# Tuning a nanobody against a thioredoxin-like fold

The surface this nanobody covers is made mostly of loops. One carries a methionine and a cysteine between two prolines, another presents a methionine, a serine and a valine, and a third leads past a threonine into a helix bearing an aspartate. They belong to a thioredoxin-like fold domain-containing protein from Candidatus Woesearchaeota.

The target sequence, which may be one domain of that protein: MIKSYKLFFTPMCPNCPSVKEFMKTQGMEGKEIDATSDEGIEEARKYEVMSVPTVLFFDEKGELIGRANNIEEVKRLIENKSLADVGKA

The starting nanobody: QVQLQESGGGLVQPGGSLRLSCAASGFIFSNYYMSWVRQAPGEGREWVSTINGDGDETYYADSVKGRFTIARDNVKNTLYLLMDSLKSDDTAVYYCARVGPKTYLIQYWGQGTQVTVSS

The predicted pose of the binder on its target:
């Protein structure tokens, strides 16, 4: 079950605004991480974020349970609420 | 080998102006978004501005919007930052950075040039 998210973005990312706006509509606890900052670069390295936008989804224990790199993948993960189907792929 | 060399820093009075340059080599300059990032004493790095490959889209941090202008010359393979109305808060080392064309993440940055705004 998804309990929180981390959305990695940069200011120059053309596809990031739509993902940011969509995530705001979901009522899900989350954090927007600017990958041009030192903290954002370090966090991106920690989770091996290789491009933006990237949304990471976490369970209540803080375990990473899903990853999406575009608005379509984000919508699919949230609609199903089951990351087992996505993670088995 | 990607090389980014910043220059043009110096000591300037508040309200003054300065132009930074970044000479780029080792890659096809016009294919990449380019950024300026700065680091003030005792602080983390702060993104300042980005320009796309063609130079027709520019992005600025709120802290510099209206005062700084990013530009590029794809013939000379040079990135510029025109800084006007400088404030003490602008004192920092300024780094030129290359942004990945598909990833939109910073890939490389230079050695930096010092800008000091002091009365």
């Amino acid at each position: 079950m998804i309990k929180s998210y981390k959305l990695f973005f940069t200011p120059m990312c053309p596809n990031c605004p739509s993902v940011k706006e969509f995530m705001k509509t979901q009522g899900m606890e989350g954090k927007e991480i600017d990958a041009t900052s030192d903290e954002g670069i370090e966090e991106a390295r920690k989770y091996e974020v290789m491009s933006v936008p990237t949304v990471l989804f976490f369970d209540e224990k803080g375990e990473l349970i899903g990853r999406a790199n575009n608005i379509e993948e984000v919508k699919r993960l949230i609609e199903n609420k089951s990351l087992a189907d996505v993670g088995k792929a | 080998q990607v090389q980014l060399q910043e220059s043009g820093g110096g000591l300037v009075q508040p309200g003054g102006s300065l132009r930074l340059s970044c000479a780029a080599s080792g890659f096809i300059f016009s294919n990449y978004y380019m950024s300026w990032v700065r680091q003030a004493p005792g602080e983390g790095r702060e993104w300042v501005s980005t320009i796309n490959g063609d130079g027709d889209e520019t992005y600025y941090a709120d802290s510099v919007k209206g005062r700084f202008t990013i530009a590029r010359d794809n013939v000379k393979n040079t990135l510029y930052l025109l800084m006007d109305s400088l404030k003490s808060d602008d004192t920092a080392v300024y780094y030129c950075a290359r942004v990945g064309p598909k990833t939109y993440l910073i890939q490389y940055w230079g050695q930096g040039t010092q800008v000091t705004v002091s009365s």

All structures here, and all verdicts on whether a change strengthens, weakens or preserves binding, are computed rather than measured. Numbering runs sequentially along each chain and follows no antibody scheme.

In the starting model, the nanobody's third binding loop, CDR3, lies across the target loops, while CDR2 touches target Met12. The framework also takes part: its Trp47 rests on target Pro11 and Thr36, and its Arg45 forms a salt bridge with target Asp38. Each variant is built on the running best, initially this design.

## 1. Leu105Asn

The binder with Leu105Asn is a weaker predicted hit than the running best. Leu105, in CDR3, nestles against target Met50, Ser51 and Val52, but with asparagine the model finds no reliable binding arrangement. The two side chains are similar in size, so the likely problem is a polar amide facing a largely greasy patch. Leucine stays.

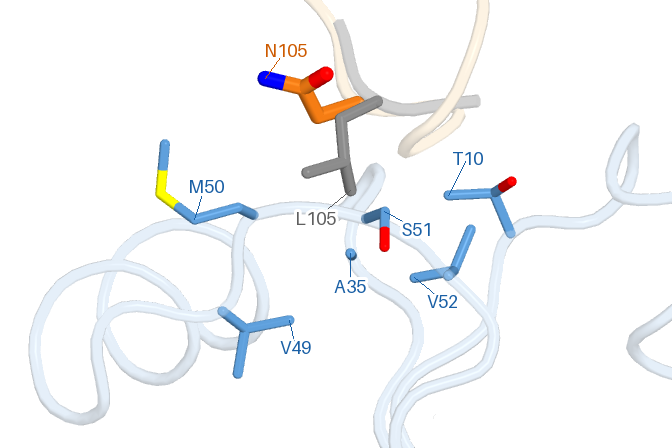
Leu105Asn, overlaid on the earlier design's pose, with the old side chain in gray, the new one in orange, and target residues including Met50, Ser51 and Val52 in blue. Throughout, dashed lines are the polar contacts of just the one model drawn; the description keeps to bonds found in a majority of the models.

## 2. Val99Asp

If we introduce Val99Asp, we see looser predicted binding. Val99 in CDR3 makes a hydrophobic contact with target Met12, whereas the aspartate variant cannot be placed on the target with confidence. Burying a charge beside methionine probably means shedding water with no polar partner in return. The change is dropped.

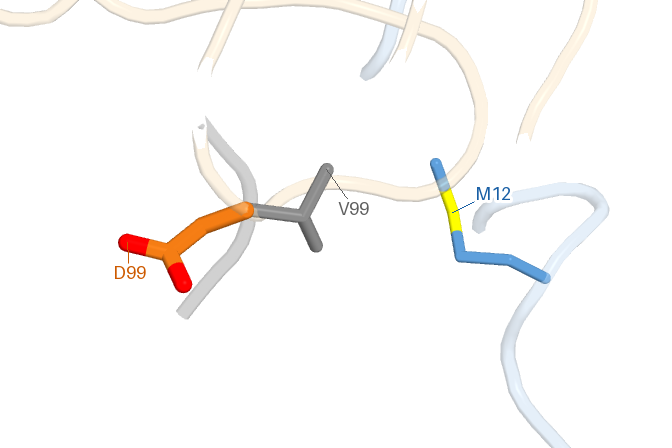
Val99Asp, overlaid on the earlier design's pose, beside target Met12.

## 3. Tyr104Gly

Following Tyr104Gly, computed binding to the target is reduced. Tyr104 in CDR3 covers target Met12, Cys13 and Pro14 and makes a backbone hydrogen bond to target Thr10. With glycine, the pose becomes uncertain. Removing the ring takes away a broad packing surface and may also make the loop floppier, so tyrosine remains.

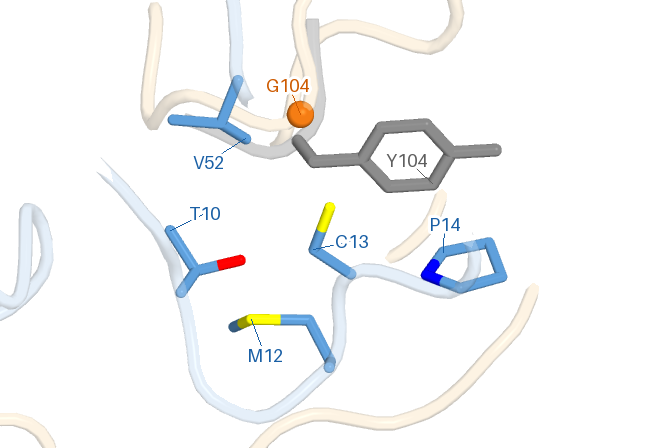
Tyr104Gly with target Thr10, Met12, Cys13, Pro14 and Val52.

## 4. Thr103Phe

With Thr103Phe, the modelled complex seems more loosely bound. Thr103 in CDR3 sits against target Met50 and Ser51, and its backbone hydrogen-bonds to the backbone of target Val52. The phenylalanine variant has no dependable pose. Backbone pairing needs a close approach, which a bulky ring may obstruct. Threonine is kept.

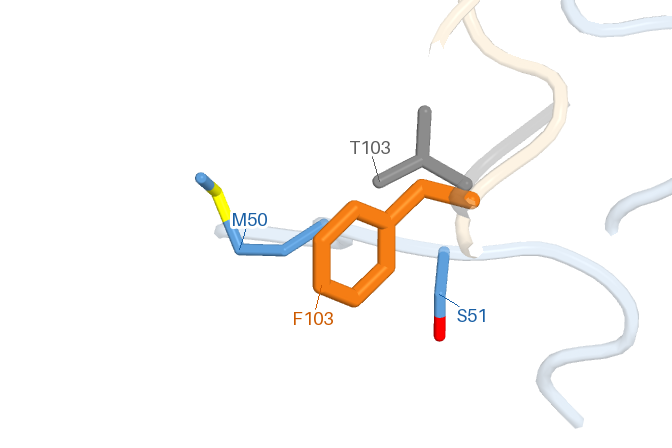
Thr103Phe beside target Met50 and Ser51.

## 5. Ile106Gln

Put simply, Ile106Gln is predicted to make this binder stick less tightly. Ile106 in CDR3 leans on target Thr36, and with glutamine the model is unsure where the nanobody sits. Threonine offers a methyl group as well as a hydroxyl, and isoleucine plausibly fits against it better than a flexible, polar side chain does. Isoleucine stays.

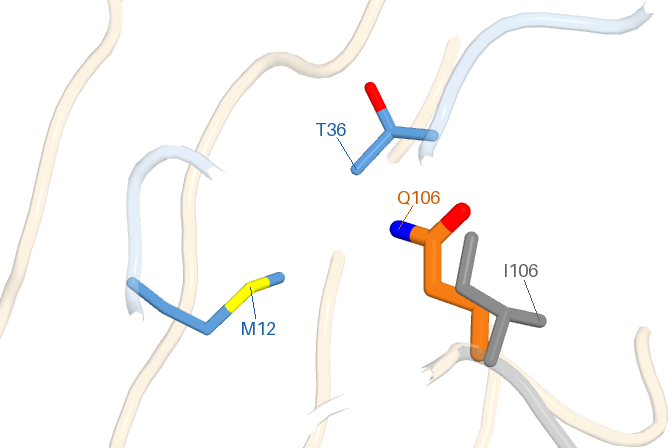
Ile106Gln with target Met12 and Thr36.

## 6. Tyr104Trp

For this binder, Tyr104Trp helps predicted binding. Tryptophan keeps the same contacts at this CDR3 position: the backbone hydrogen bond to target Thr10 and the packing against Met12, Cys13 and Pro14. Since the partners are unchanged, the gain may come from the larger ring system covering them more fully. This variant becomes the running best.

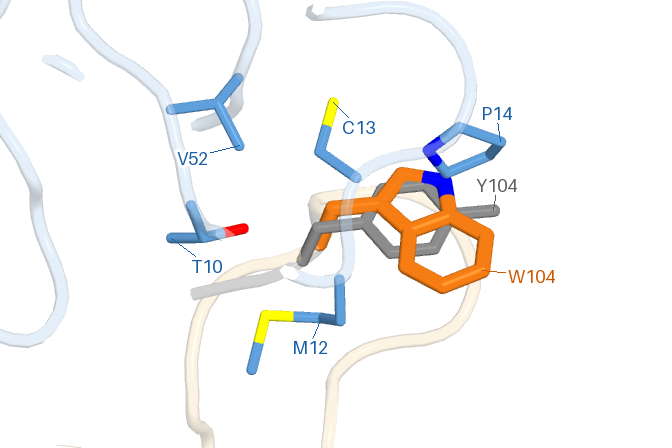
Tyr104Trp with target Thr10, Met12, Cys13, Pro14 and Val52.

## 7. Tyr59Ile

The binder with Tyr59Ile is a far stronger predicted hit than the running best. Tyr59 in CDR2 has no consistent contact with the target, but isoleucine reaches target Met12, joining the nanobody's Thr50, Val99 and Trp104 around it. The branched side chain appears to help complete a hydrophobic pocket for the methionine. Ile59 is carried forward alongside Trp104.

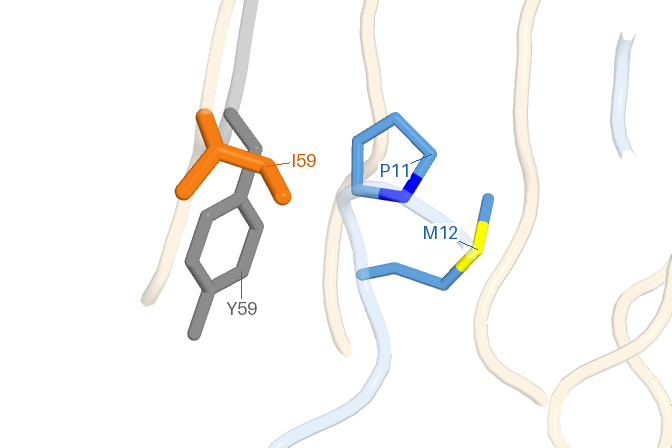
Tyr59Ile beside target Pro11 and Met12.

## 8. Trp104Asn

If we introduce Trp104Asn, we can expect much looser binding. Where tryptophan spans target Met12, Cys13 and Pro14, asparagine leaves the model without a trustworthy pose. As with glycine, the likely cause is the loss of a wide nonpolar face over this target loop. Trp104 stays.

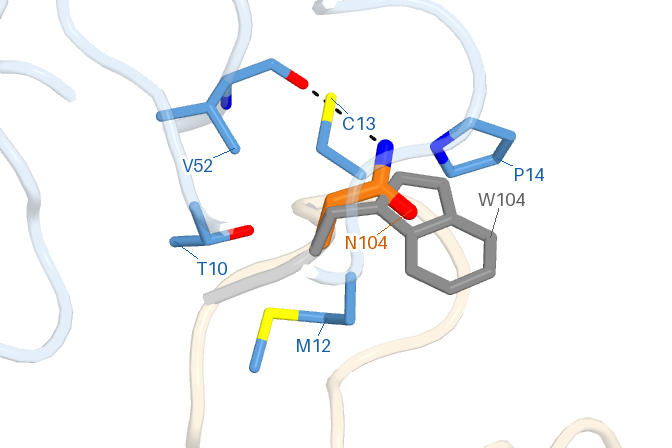
Trp104Asn with target Thr10, Met12, Cys13, Pro14 and Val52.

## 9. Glu57Thr

Following Glu57Thr, predicted binding is essentially unaltered. Neither glutamate nor threonine at this CDR2 position makes lasting contact with the target, which may be why shortening the side chain and removing its charge matter so little. The running best keeps Glu57.

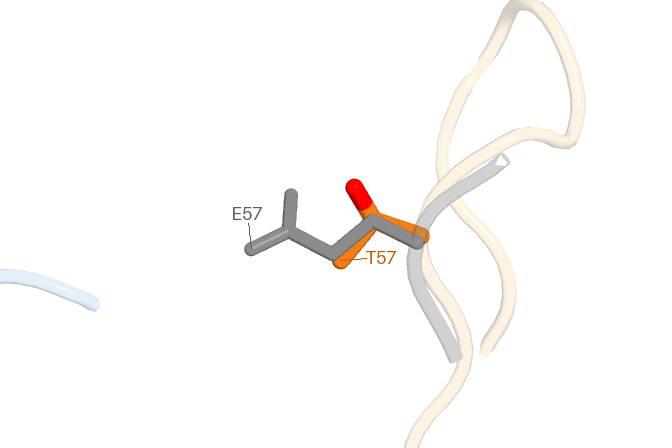
Glu57Thr, with no target residue close enough to be drawn.

## 10. Leu105Glu

With Leu105Glu, the modelled complex seems far more loosely bound. Leucine's fit against target Met50, Ser51 and Val52 gives way to an uncertain pose. Together with the asparagine variant, this suggests that the patch prefers a hydrocarbon side chain to a polar or charged one. Leucine is retained.

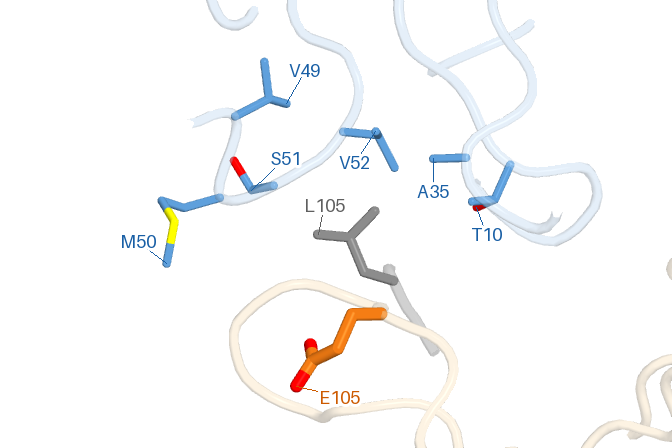
Leu105Glu, overlaid on the earlier design's pose, with target residues including Met50, Ser51 and Val52.

## 11. Thr50Tyr

Put simply, Thr50Tyr makes this binder stick less tightly in the prediction. Tyrosine touches target Met12 from CDR2, as threonine does, and the nanobody's Trp109 gains a contact with Ile41 on the target helix. These contacts do not explain the loss, though the large ring might crowd the methionine and nudge the nanobody out of position. Thr50 stays.

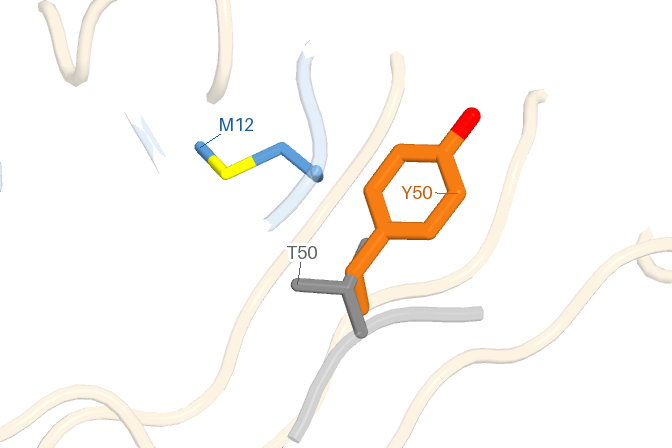
Thr50Tyr beside target Met12.

## 12. Gln107Asp

For this binder, Gln107Asp is computed to help binding. Neither residue at this CDR3 position holds a steady contact with the target, so direct interactions cannot account for the gain. An effect on loop shape or longer-range electrostatics is possible. Asp107 joins Ile59 and Trp104 in the running best.

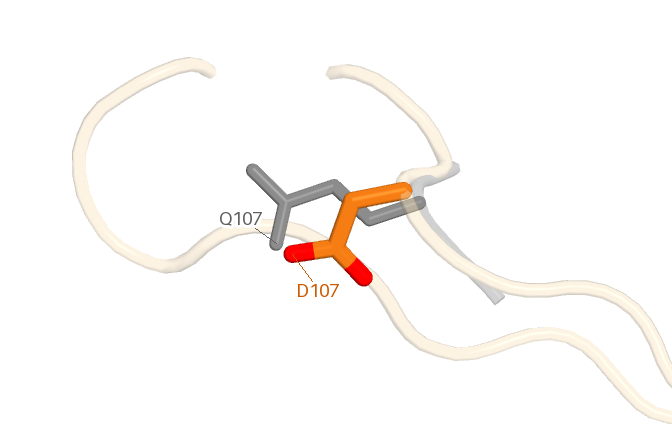
Gln107Asp, with no target residue near enough to be shown.

## 13. Val99Leu

The binder with Val99Leu is predicted to be a far weaker hit than the running best. Leucine still meets target Met12, and the nanobody's Trp47 now touches that methionine too, so the contacts alone give no reason for the drop. Perhaps the extra carbon and different branching distort a snug pocket. With aspartate also unfavorable here, both shape and polarity seem to matter, and valine remains.

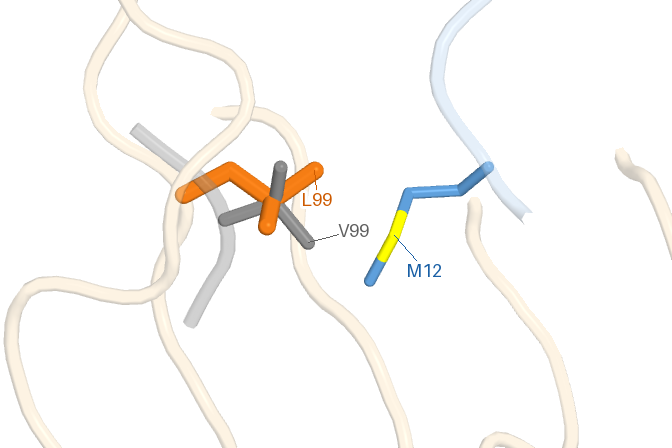
Val99Leu beside target Met12.

## 14. Trp104Leu

If we introduce Trp104Leu, we see much looser modelled binding. Leucine preserves the backbone hydrogen bond to target Thr10 and the packing against Cys13 and Pro14, but loses Met12. A new contact between the nanobody's Trp109 and target Ile41 does not make up the difference. Being hydrophobic is apparently not enough: of the residues tried here, only the aromatic ones are seen to span Met12 through Pro14 on the target. Tryptophan is kept.

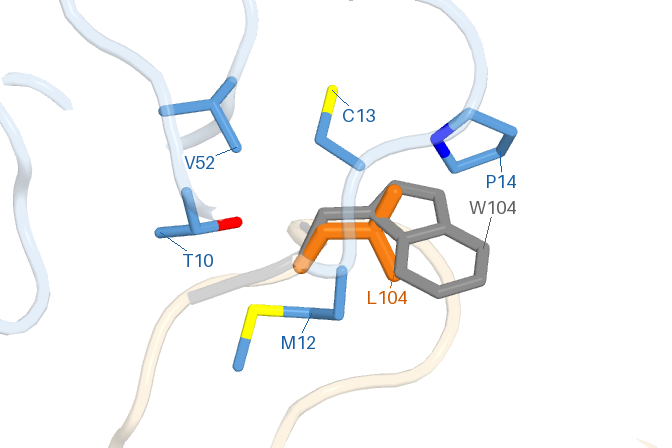
Trp104Leu with target Thr10, Met12, Cys13, Pro14 and Val52.

## 15. Leu105Asn

Following Leu105Asn, now made on the design carrying Ile59, Trp104 and Asp107, predicted binding is sharply reduced. Leucine sits firmly against target Met50, Ser51 and Val52, while asparagine only grazes target Thr10, Ala35, Val49, Met50 and Val52. The gains elsewhere do not seem to relieve the need for nonpolar packing here. Leu105 stays.

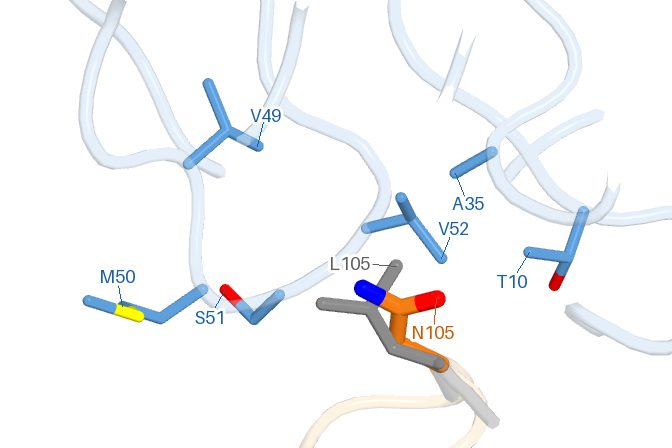
Leu105Asn with target Thr10, Ala35, Val49, Met50, Ser51 and Val52.

## 16. Ile59Val

With Ile59Val, the computed complex seems more loosely bound. Valine is just one carbon shorter than isoleucine, yet the steady contact with target Met12 disappears. The larger tyrosine also misses that contact, so this position probably needs a particular combination of reach and shape. Isoleucine is retained.

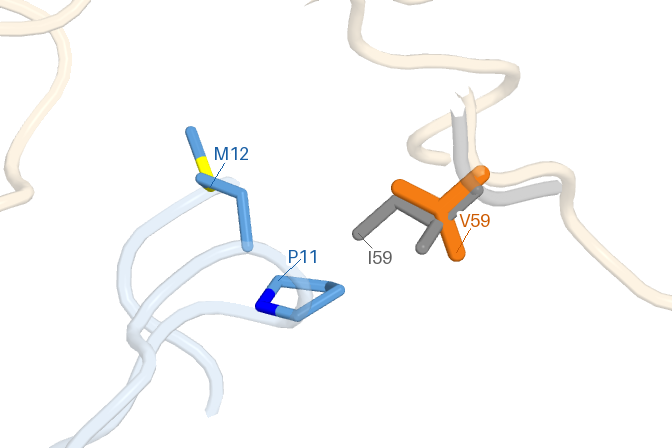
Ile59Val beside target Pro11 and Met12.

## The resulting design

The overall best is Tyr59Ile/Tyr104Trp/Gln107Asp, which is predicted to bind far better than the start.

Its sequence: QVQLQESGGGLVQPGGSLRLSCAASGFIFSNYYMSWVRQAPGEGREWVSTINGDGDETIYADSVKGRFTIARDNVKNTLYLLMDSLKSDDTAVYYCARVGPKTWLIDYWGQGTQVTVSS

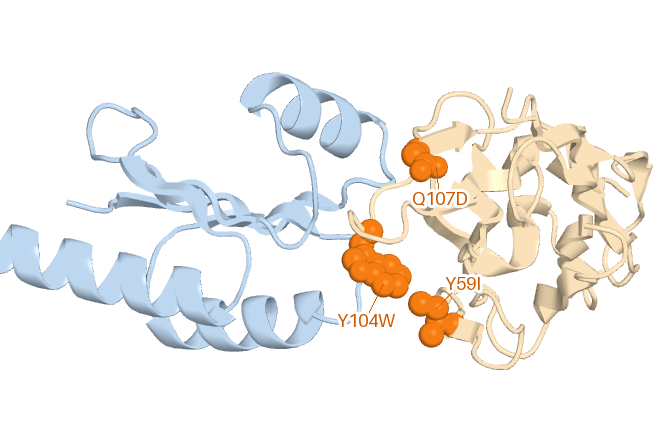
The whole final complex, with the target in pale blue, the nanobody in pale orange, and the Tyr59Ile/Tyr104Trp/Gln107Asp side chains as orange spheres.

## What this target wants from a binder

The predictions favor a close-fitting pocket around target Met12. In the confidently modelled final interface, that pocket comes from the nanobody's compact Thr50 and Val99, an isoleucine at 59, and a large aromatic at 104, preferably tryptophan, which also covers target Cys13 and Pro14.

Further along CDR3, they favor a small Thr103 that pairs its backbone with target Val52, a nonpolar Leu105 against target Met50, Ser51 and Val52, and Ile106 against target Thr36. Aspartate is preferred to glutamine at 107, for reasons the contacts leave open. The framework adds Trp47 on target Pro11 and Thr36, plus a salt bridge from Arg45 and a hydrogen bond from Gln39 to target Asp38, although no variant tests these.

The changes to avoid, by these predictions, are polar or charged side chains at binder positions 99, 105 and 106, loss of the aromatic ring at 104, valine or tyrosine at 59, and extra bulk at 50, 99 or 103. This surface appears to reward hydrophobic side chains only when their size and shape suit the space.